# Side-chain requirements of a minibinder against FlgN

The target is the flagellar protein FlgN from Sphingomonadales.

Target sequence: MSTTHETIAGQVGTLLHKLEMLIDEAVSCGAELTAALPRARVEAKLPAVVGQHSLDTLSEAVQSLVAARRQTVATHKHLDKVRELMGLPVISFGEESPKPDDKVFTTGAARTDHLRIAA

Starting minibinder sequence: HERSARDLRRELAELMREVARPMKAIAGALQKLLSFGDPEEQELLRFIIEKLEKEAAKLEAQADRLRQ

Predicted starting complex, target first:
């Protein structure tokens, strides 16, 4: 089997994994902002119209990220099929124990709850 | 097995474009989020956006070359 094709498939897999991590971090951040904005408006005793444009923008951004996430899931399945065609392991090169689902990290520990909206 | 290699090159090129597409989408979404960050966060986001755009363009160029 050609090592050039194996190298390319590996590079695609590495990029795809990094992309999956980035997308979930961005979705999490967007969700936290979406929750924080109306809460901050109420706490500041501002009219309900305050922040509507920001909520619209956040909604669009999060929707785009979720759509991109759907695409990466489909691409992952496509990569698995290509690896099968090449006679490579679907999950990884070499034998490993089942992984935890992306290992439980404290990925929310650096939340952006204190982002300045009106600075 | 030239036929198999050509089929694999086509599939890998398609995979590269499939990865580039969400990279561009993420960059666009992050662009919309810029205004919510402080200056330090904005600088980080701009760096990530630029890197995503450059990597997507690189993948598309590599995909084009692979199909030749």

Every structure and every judgement of binding here is computed, and none is measured.

## The ends of the first helix

The first design swaps R to L at position 3, in the binder's opening loop. Once this swap is introduced, the binder is predicted to bind more tightly. The arginine has no lasting contact with the target, whereas the leucine rests against target L85. Pairing these aliphatic side chains plausibly shields nonpolar surface from water. This design becomes the baseline, the best design so far and the one on which further swaps are made.

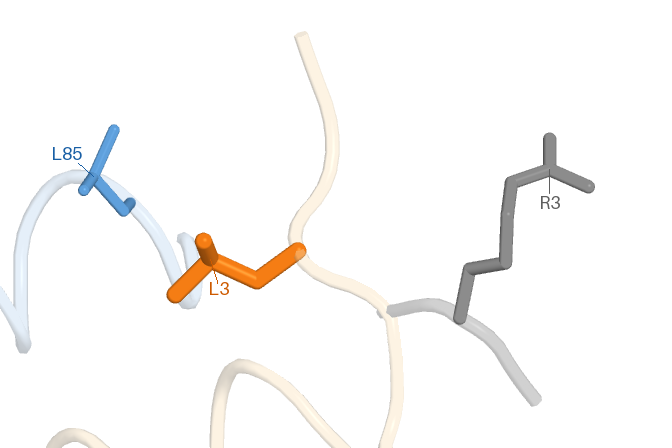
R to L at position 3 beside target L85, with the old side chain in gray, the new one in orange and the target residue in blue. The close-ups each come from a single predicted structure, whose polar contacts are dashed; the discussion ignores those that don't recur across predictions.

The next design swaps E to D at position 11, in the first helix. Against the baseline, it likely loses on predicted binding, and by a wide margin. Binder E11 hydrogen bonds to target H78 and lies against target V82. Aspartate keeps the charge but holds neither contact, and the binder shifts on the target. Being one methylene shorter, it probably cannot reach the histidine. E11 is retained.

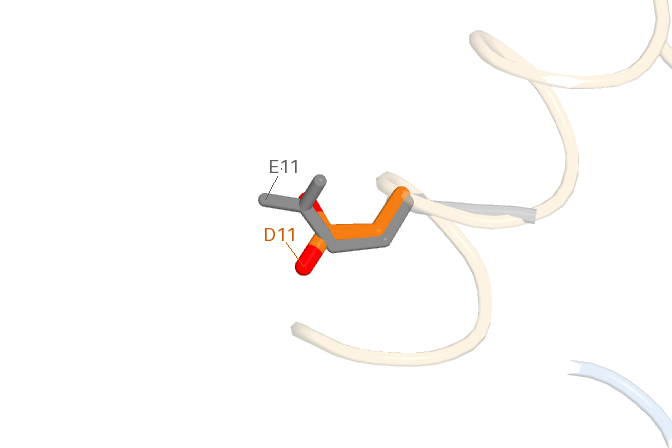
E to D at position 11, with no target residue near enough to be drawn.

Two swaps in the first helix follow together, L to M at position 8 and F to Y at position 36. The prediction classes the pair as strongly affinity-reducing. Methionine keeps the leucine's contacts with target H5 and M86. Tyrosine stays against target S54 and L58 and adds a hydrogen bond to S54, but loses the phenylalanine's packing with target L33 and T57. Accommodating the hydroxyl may draw the ring out of a favorable position, although the methionine could also contribute to the loss. Neither swap is kept.

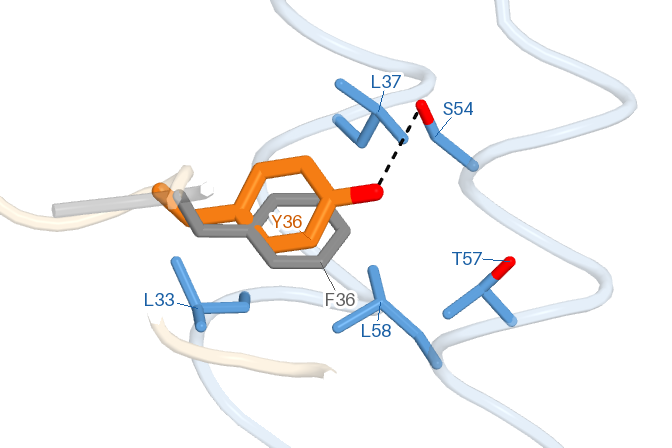
F to Y at position 36, among target L33, L37, S54, T57 and L58.

Another design combines L to S at position 15, in the first helix, with D to T at position 38, in the loop between the helices. This variant is modelled as a far weaker binder than the baseline. Binder L15 fits against target H78, L79 and V82, which the small, polar serine only grazes, and binder E11 also loses its packing with V82. Position 38 makes no stable contact with either side chain. Lost hydrophobic packing at position 15 is therefore the likelier cause, though it is not tested alone, and the baseline stands.

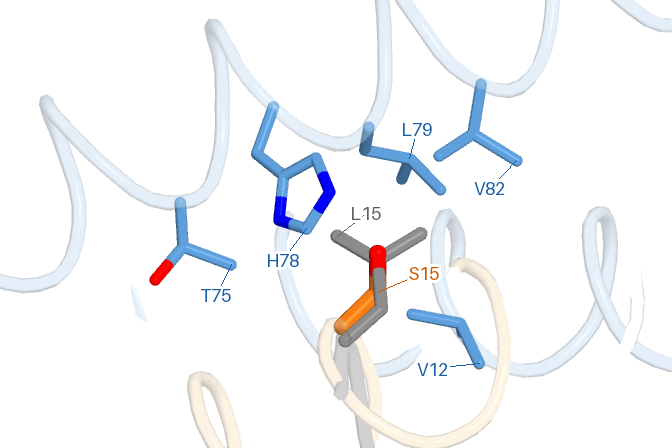
L to S at position 15, with target V12, T75, H78, L79 and V82.

When L to M at position 33 and L to R at position 44 are put into the binder, predicted affinity for the target rises. Near the end of the first helix, methionine preserves the leucine's contact with target A61 and also reaches target C29, while neighboring binder K32 gains contact with target T57. Position 44, in the second helix, has no persistent target partner before or after. The longer, flexible methionine may fill its site more completely, but the gain belongs to the pair, and both swaps enter the baseline.

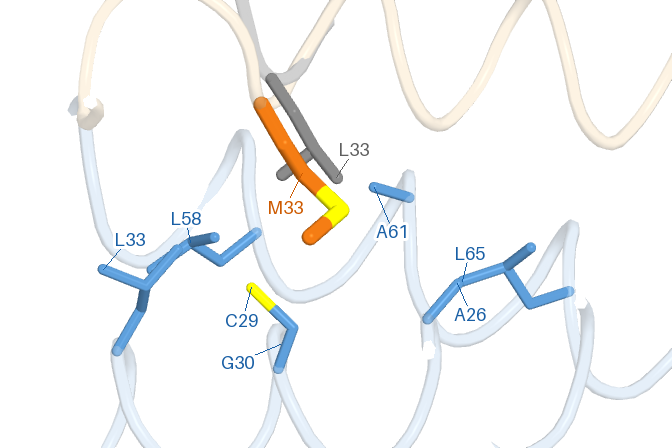
L to M at position 33, surrounded by target A26, C29, G30, L33, L58, A61 and L65.

## The central contacts and their periphery

Once V to I at position 19 is introduced, midway along the first helix, the binder is expected to bind more weakly. In this comparison valine contacts target L15, whereas isoleucine meets target V12 and L16. Nearby contacts rearrange: some form, but binder M16, P22 and M23 part from target I8, T72 and L15, respectively. The site appears too closely fitted to accept an extra carbon without disturbing its neighbors, and valine stays.

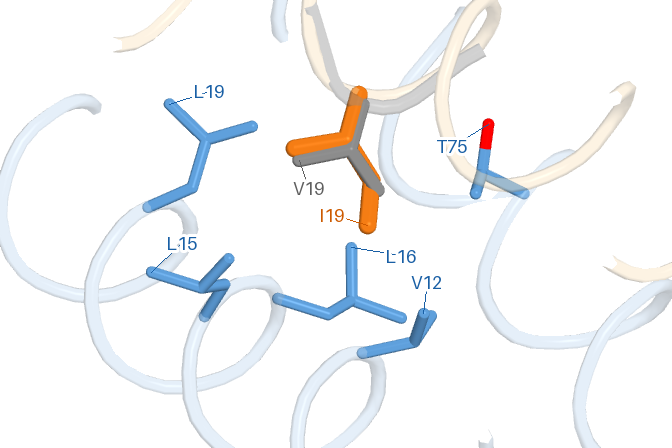
V to I at position 19, with target V12, L15, L16, L19 and T75.

The following design pairs L to E at position 8 with I to T at position 26, both in the first helix. Against the baseline, it likely wins on computed binding. Glutamate retains the contacts with target H5 and M86, reaches target M1 and adds a hydrogen bond to H5. Threonine remains against target L22 and L65 but gives up target I23. Elsewhere, binder P22 gains packing with target L19 and Q71, while binder E18 loses its hydrogen bond to target T75. The new bond to H5 may help, as may a smaller residue that lets the helix settle, but their effects cannot be separated. Both swaps are carried forward.

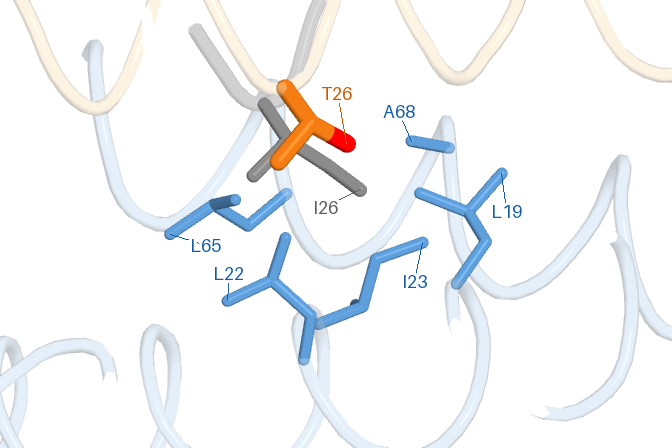
I to T at position 26, with target L19, L22, I23, L65 and A68.

In the opening loop, E to R at position 2 is predicted to be affinity-neutral. Both side chains merely brush target L85, so the reversed charge seems to have little to act on. The baseline is unchanged.

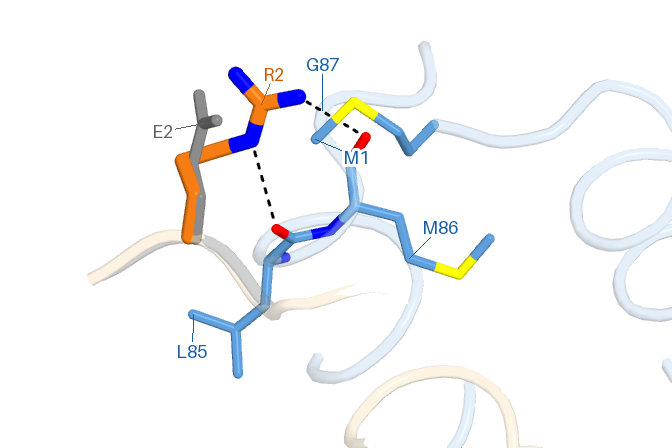
E to R at position 2, near target M1, L85, M86 and G87.

The variant with M to N at position 23 and E to D at position 55 is about equal to the baseline in modelled binding. In the first helix, asparagine keeps the methionine's contact with target L19 but loses target L15. In the second, aspartate packs against L15, which the glutamate only skims, and forms a salt bridge with target K18. A loss on one helix may offset a gain on the other. Neither swap is adopted.

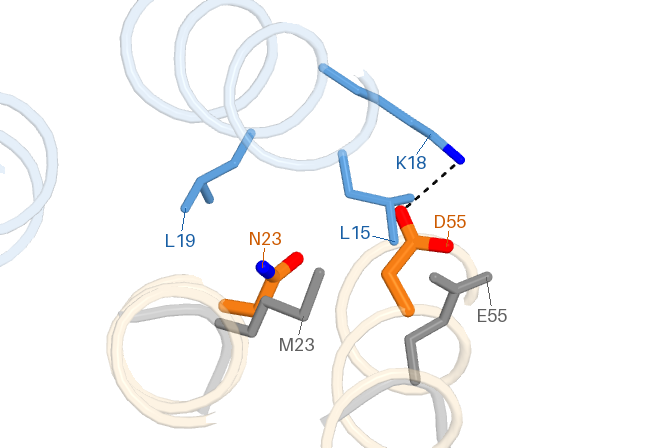
M to N at position 23 and E to D at position 55, with target L15, K18 and L19.

When K to E at position 58 is placed in the second helix, predicted affinity holds. Neither residue engages the target consistently, which probably explains why either charge is tolerated. The baseline keeps lysine.

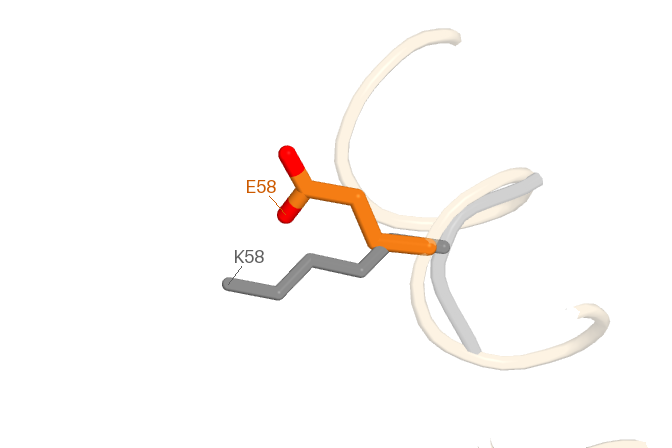
K to E at position 58, with no target residue within drawing range.

With A to E at position 29 introduced into the first helix, the binder becomes weaker in the prediction. Alanine sits against target A61 and L65, and glutamate adds target S64. Although some contacts appear elsewhere, binder K32 loses its salt bridge to target E60 and its packing with A61, and binder M33 loses target C29. The larger, charged side chain may crowd a close approach between helices or divert the lysine from its partner. Alanine remains.

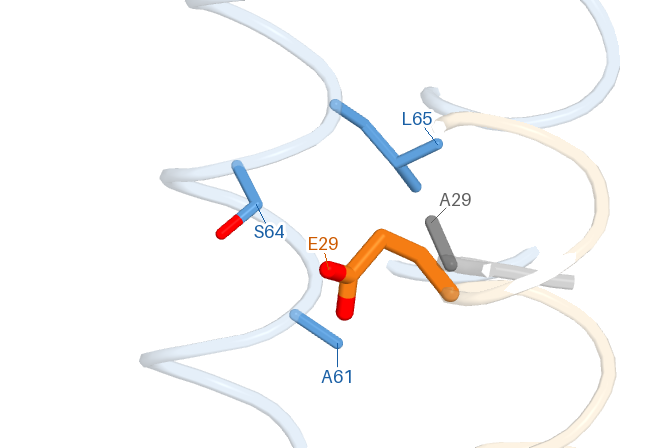
A to E at position 29, facing target A61, S64 and L65.

Against the baseline, R to K at position 21 likely ties on predicted binding. This first-helix position makes only glancing contact with target Q71 in either form, and the charge is conserved. Binder T26 picks up target L19 without evident benefit, and the swap is set aside.

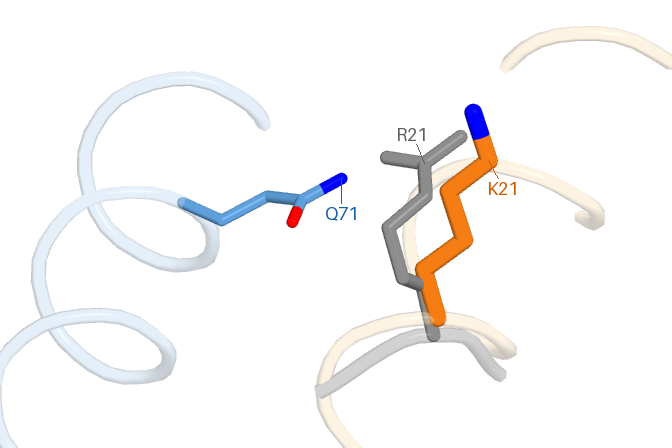
R to K at position 21, beside target Q71.

## The loops and the second helix

A further design combines E to R at position 2 with F to R at position 47, in the second helix. The computed effect is affinity-neutral. Position 2 still only grazes target L85, and position 47 has no regular contact in either form. Binder L30 gains target V104, and binder E41 gains packing with target F105 and a hydrogen bond to target T106. The contacts do not explain why these additions bring no advantage. The baseline stays as it is.

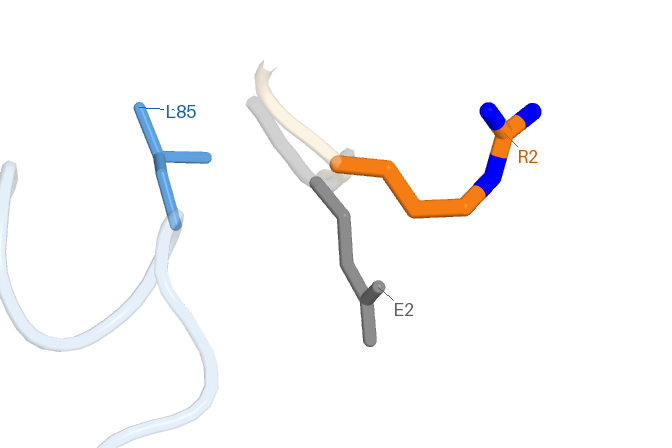
E to R at position 2, beside target L85.

The variant with E to K at position 2 is expected to bind much as the baseline does. Like glutamate and arginine, lysine scarcely meets target L85, again suggesting that charge matters little here. It is not kept.

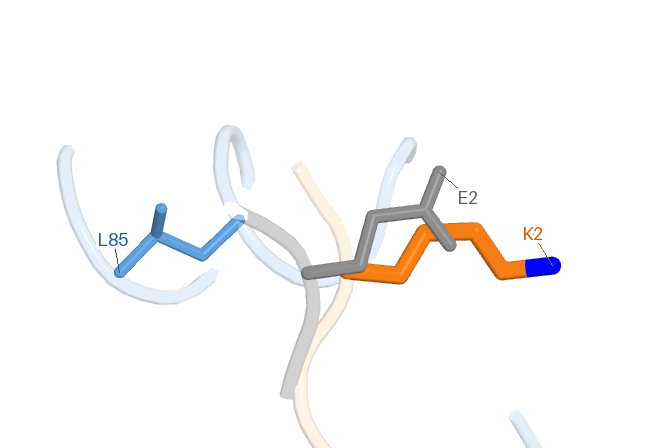
E to K at position 2, near target L85.

When E to L at position 2 and I to Y at position 48 enter the binder together, modelled affinity remains about level. Leucine turns the marginal contact with target L85 into steady packing. In the second helix, tyrosine keeps the isoleucine's contact with target V104 but loses target L22. The effects may cancel, or both may be small, and neither swap goes forward.

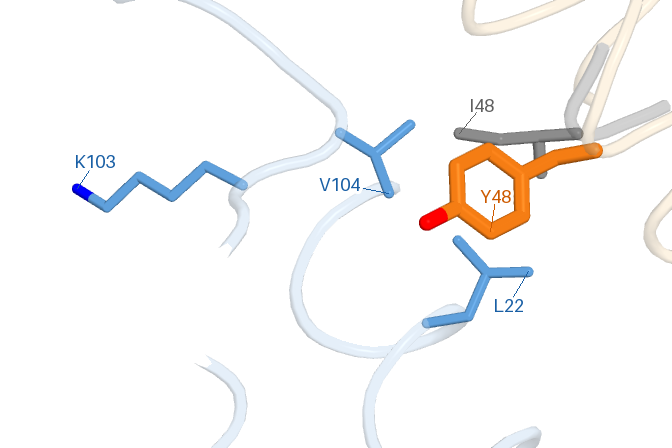
I to Y at position 48, with target L22, K103 and V104.

Once G to T at position 37 is introduced into the connecting loop, predicted binding is neither tighter nor weaker. Glycine lightly touches target H114, and threonine adds only an equally faint contact with target R116. The loop seems to accept a side chain without making use of it, so the baseline retains glycine.

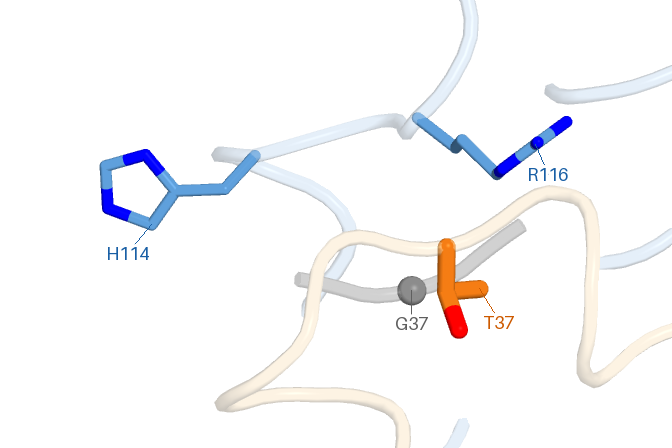
G to T at position 37, near target H114 and R116.

Compared with the baseline, H to I at position 1 likely ties on computed binding. Both residues hardly reach target L85, perhaps because the chain end is too mobile to hold a hydrophobic side chain in place. Histidine stays.

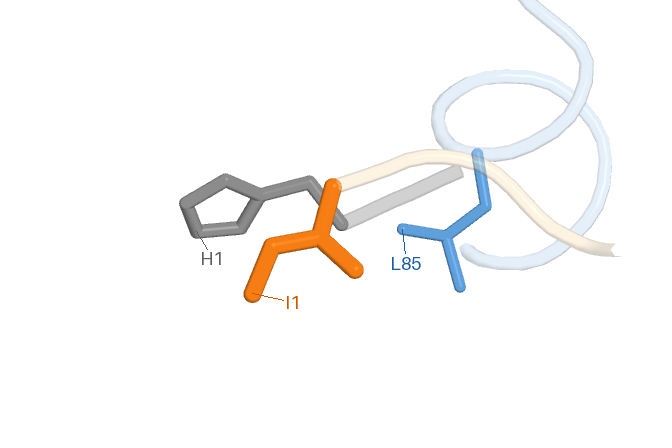
H to I at position 1, beside target L85.

In the second helix, E to V at position 41 is combined with Q to I at position 62. The pair is predicted to be strongly affinity-reducing. Binder E41 hydrogen bonds to target H114, whereas the valine side chain cannot form that bond and finds no stable contact. Position 62 has no steady partner either way. New contacts from binder E18 to target T75 and binder F36 to target T57 do not compensate. The missing bond is the most apparent explanation, although an effect of position 62 cannot be excluded. Both swaps are discarded.

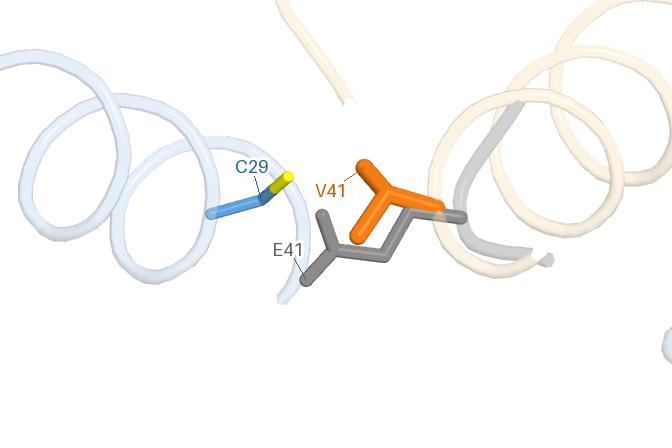
E to V at position 41, with target C29.

## The interface as a whole

The best design carries R to L at position 3, L to E at position 8, I to T at position 26, L to M at position 33 and L to R at position 44. It is predicted to bind far better than the starting binder, and its interface is modelled with confidence.

Final sequence: HELSARDERRELAELMREVARPMKATAGALQKMLSFGDPEEQERLRFIIEKLEKEAAKLEAQADRLRQ

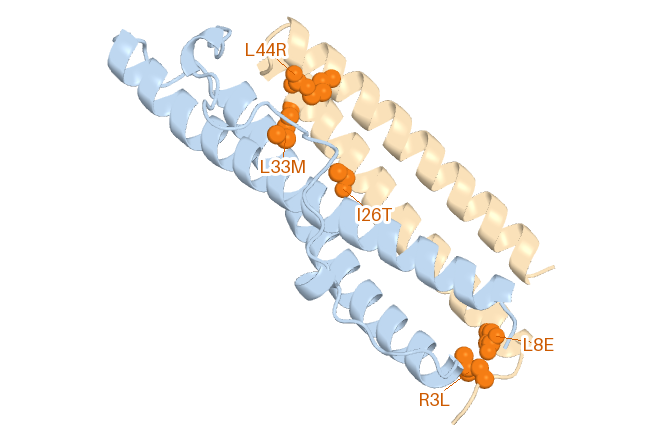
The final complex, with the target in pale blue, the binder in pale orange and the side chains that differ from the start as orange spheres.

Against FlgN, the predictions favor a long, mostly hydrophobic face on the binder's first helix, formed by L12, L15, M16, V19, P22, M23, A29, M33 and F36 and supported by L45, I48, L52, L59 and L66 on the second. They favor leucine at position 3 to cover target L85, valine at 19 and a small residue at 29. Paired swaps give less direct support for leucine at 15, threonine at 26, methionine at 33 and phenylalanine at 36.

Around this face, the preferred binder places glutamates against target histidines: E8 with H5, E11 and E18 with H78, and E41 with H114. It also keeps its K32 paired with target E60. The predictions argue against shortening position 11, enlarging position 19 or placing a bulky acid at 29 and, with less certainty, against serine at 15, tyrosine at 36 or valine at 41. The swaps tried at positions 1, 2, 21, 37, 47 and 58 leave predicted binding about the same, so the fit and reach of side chains that firmly meet the target deserve the most attention.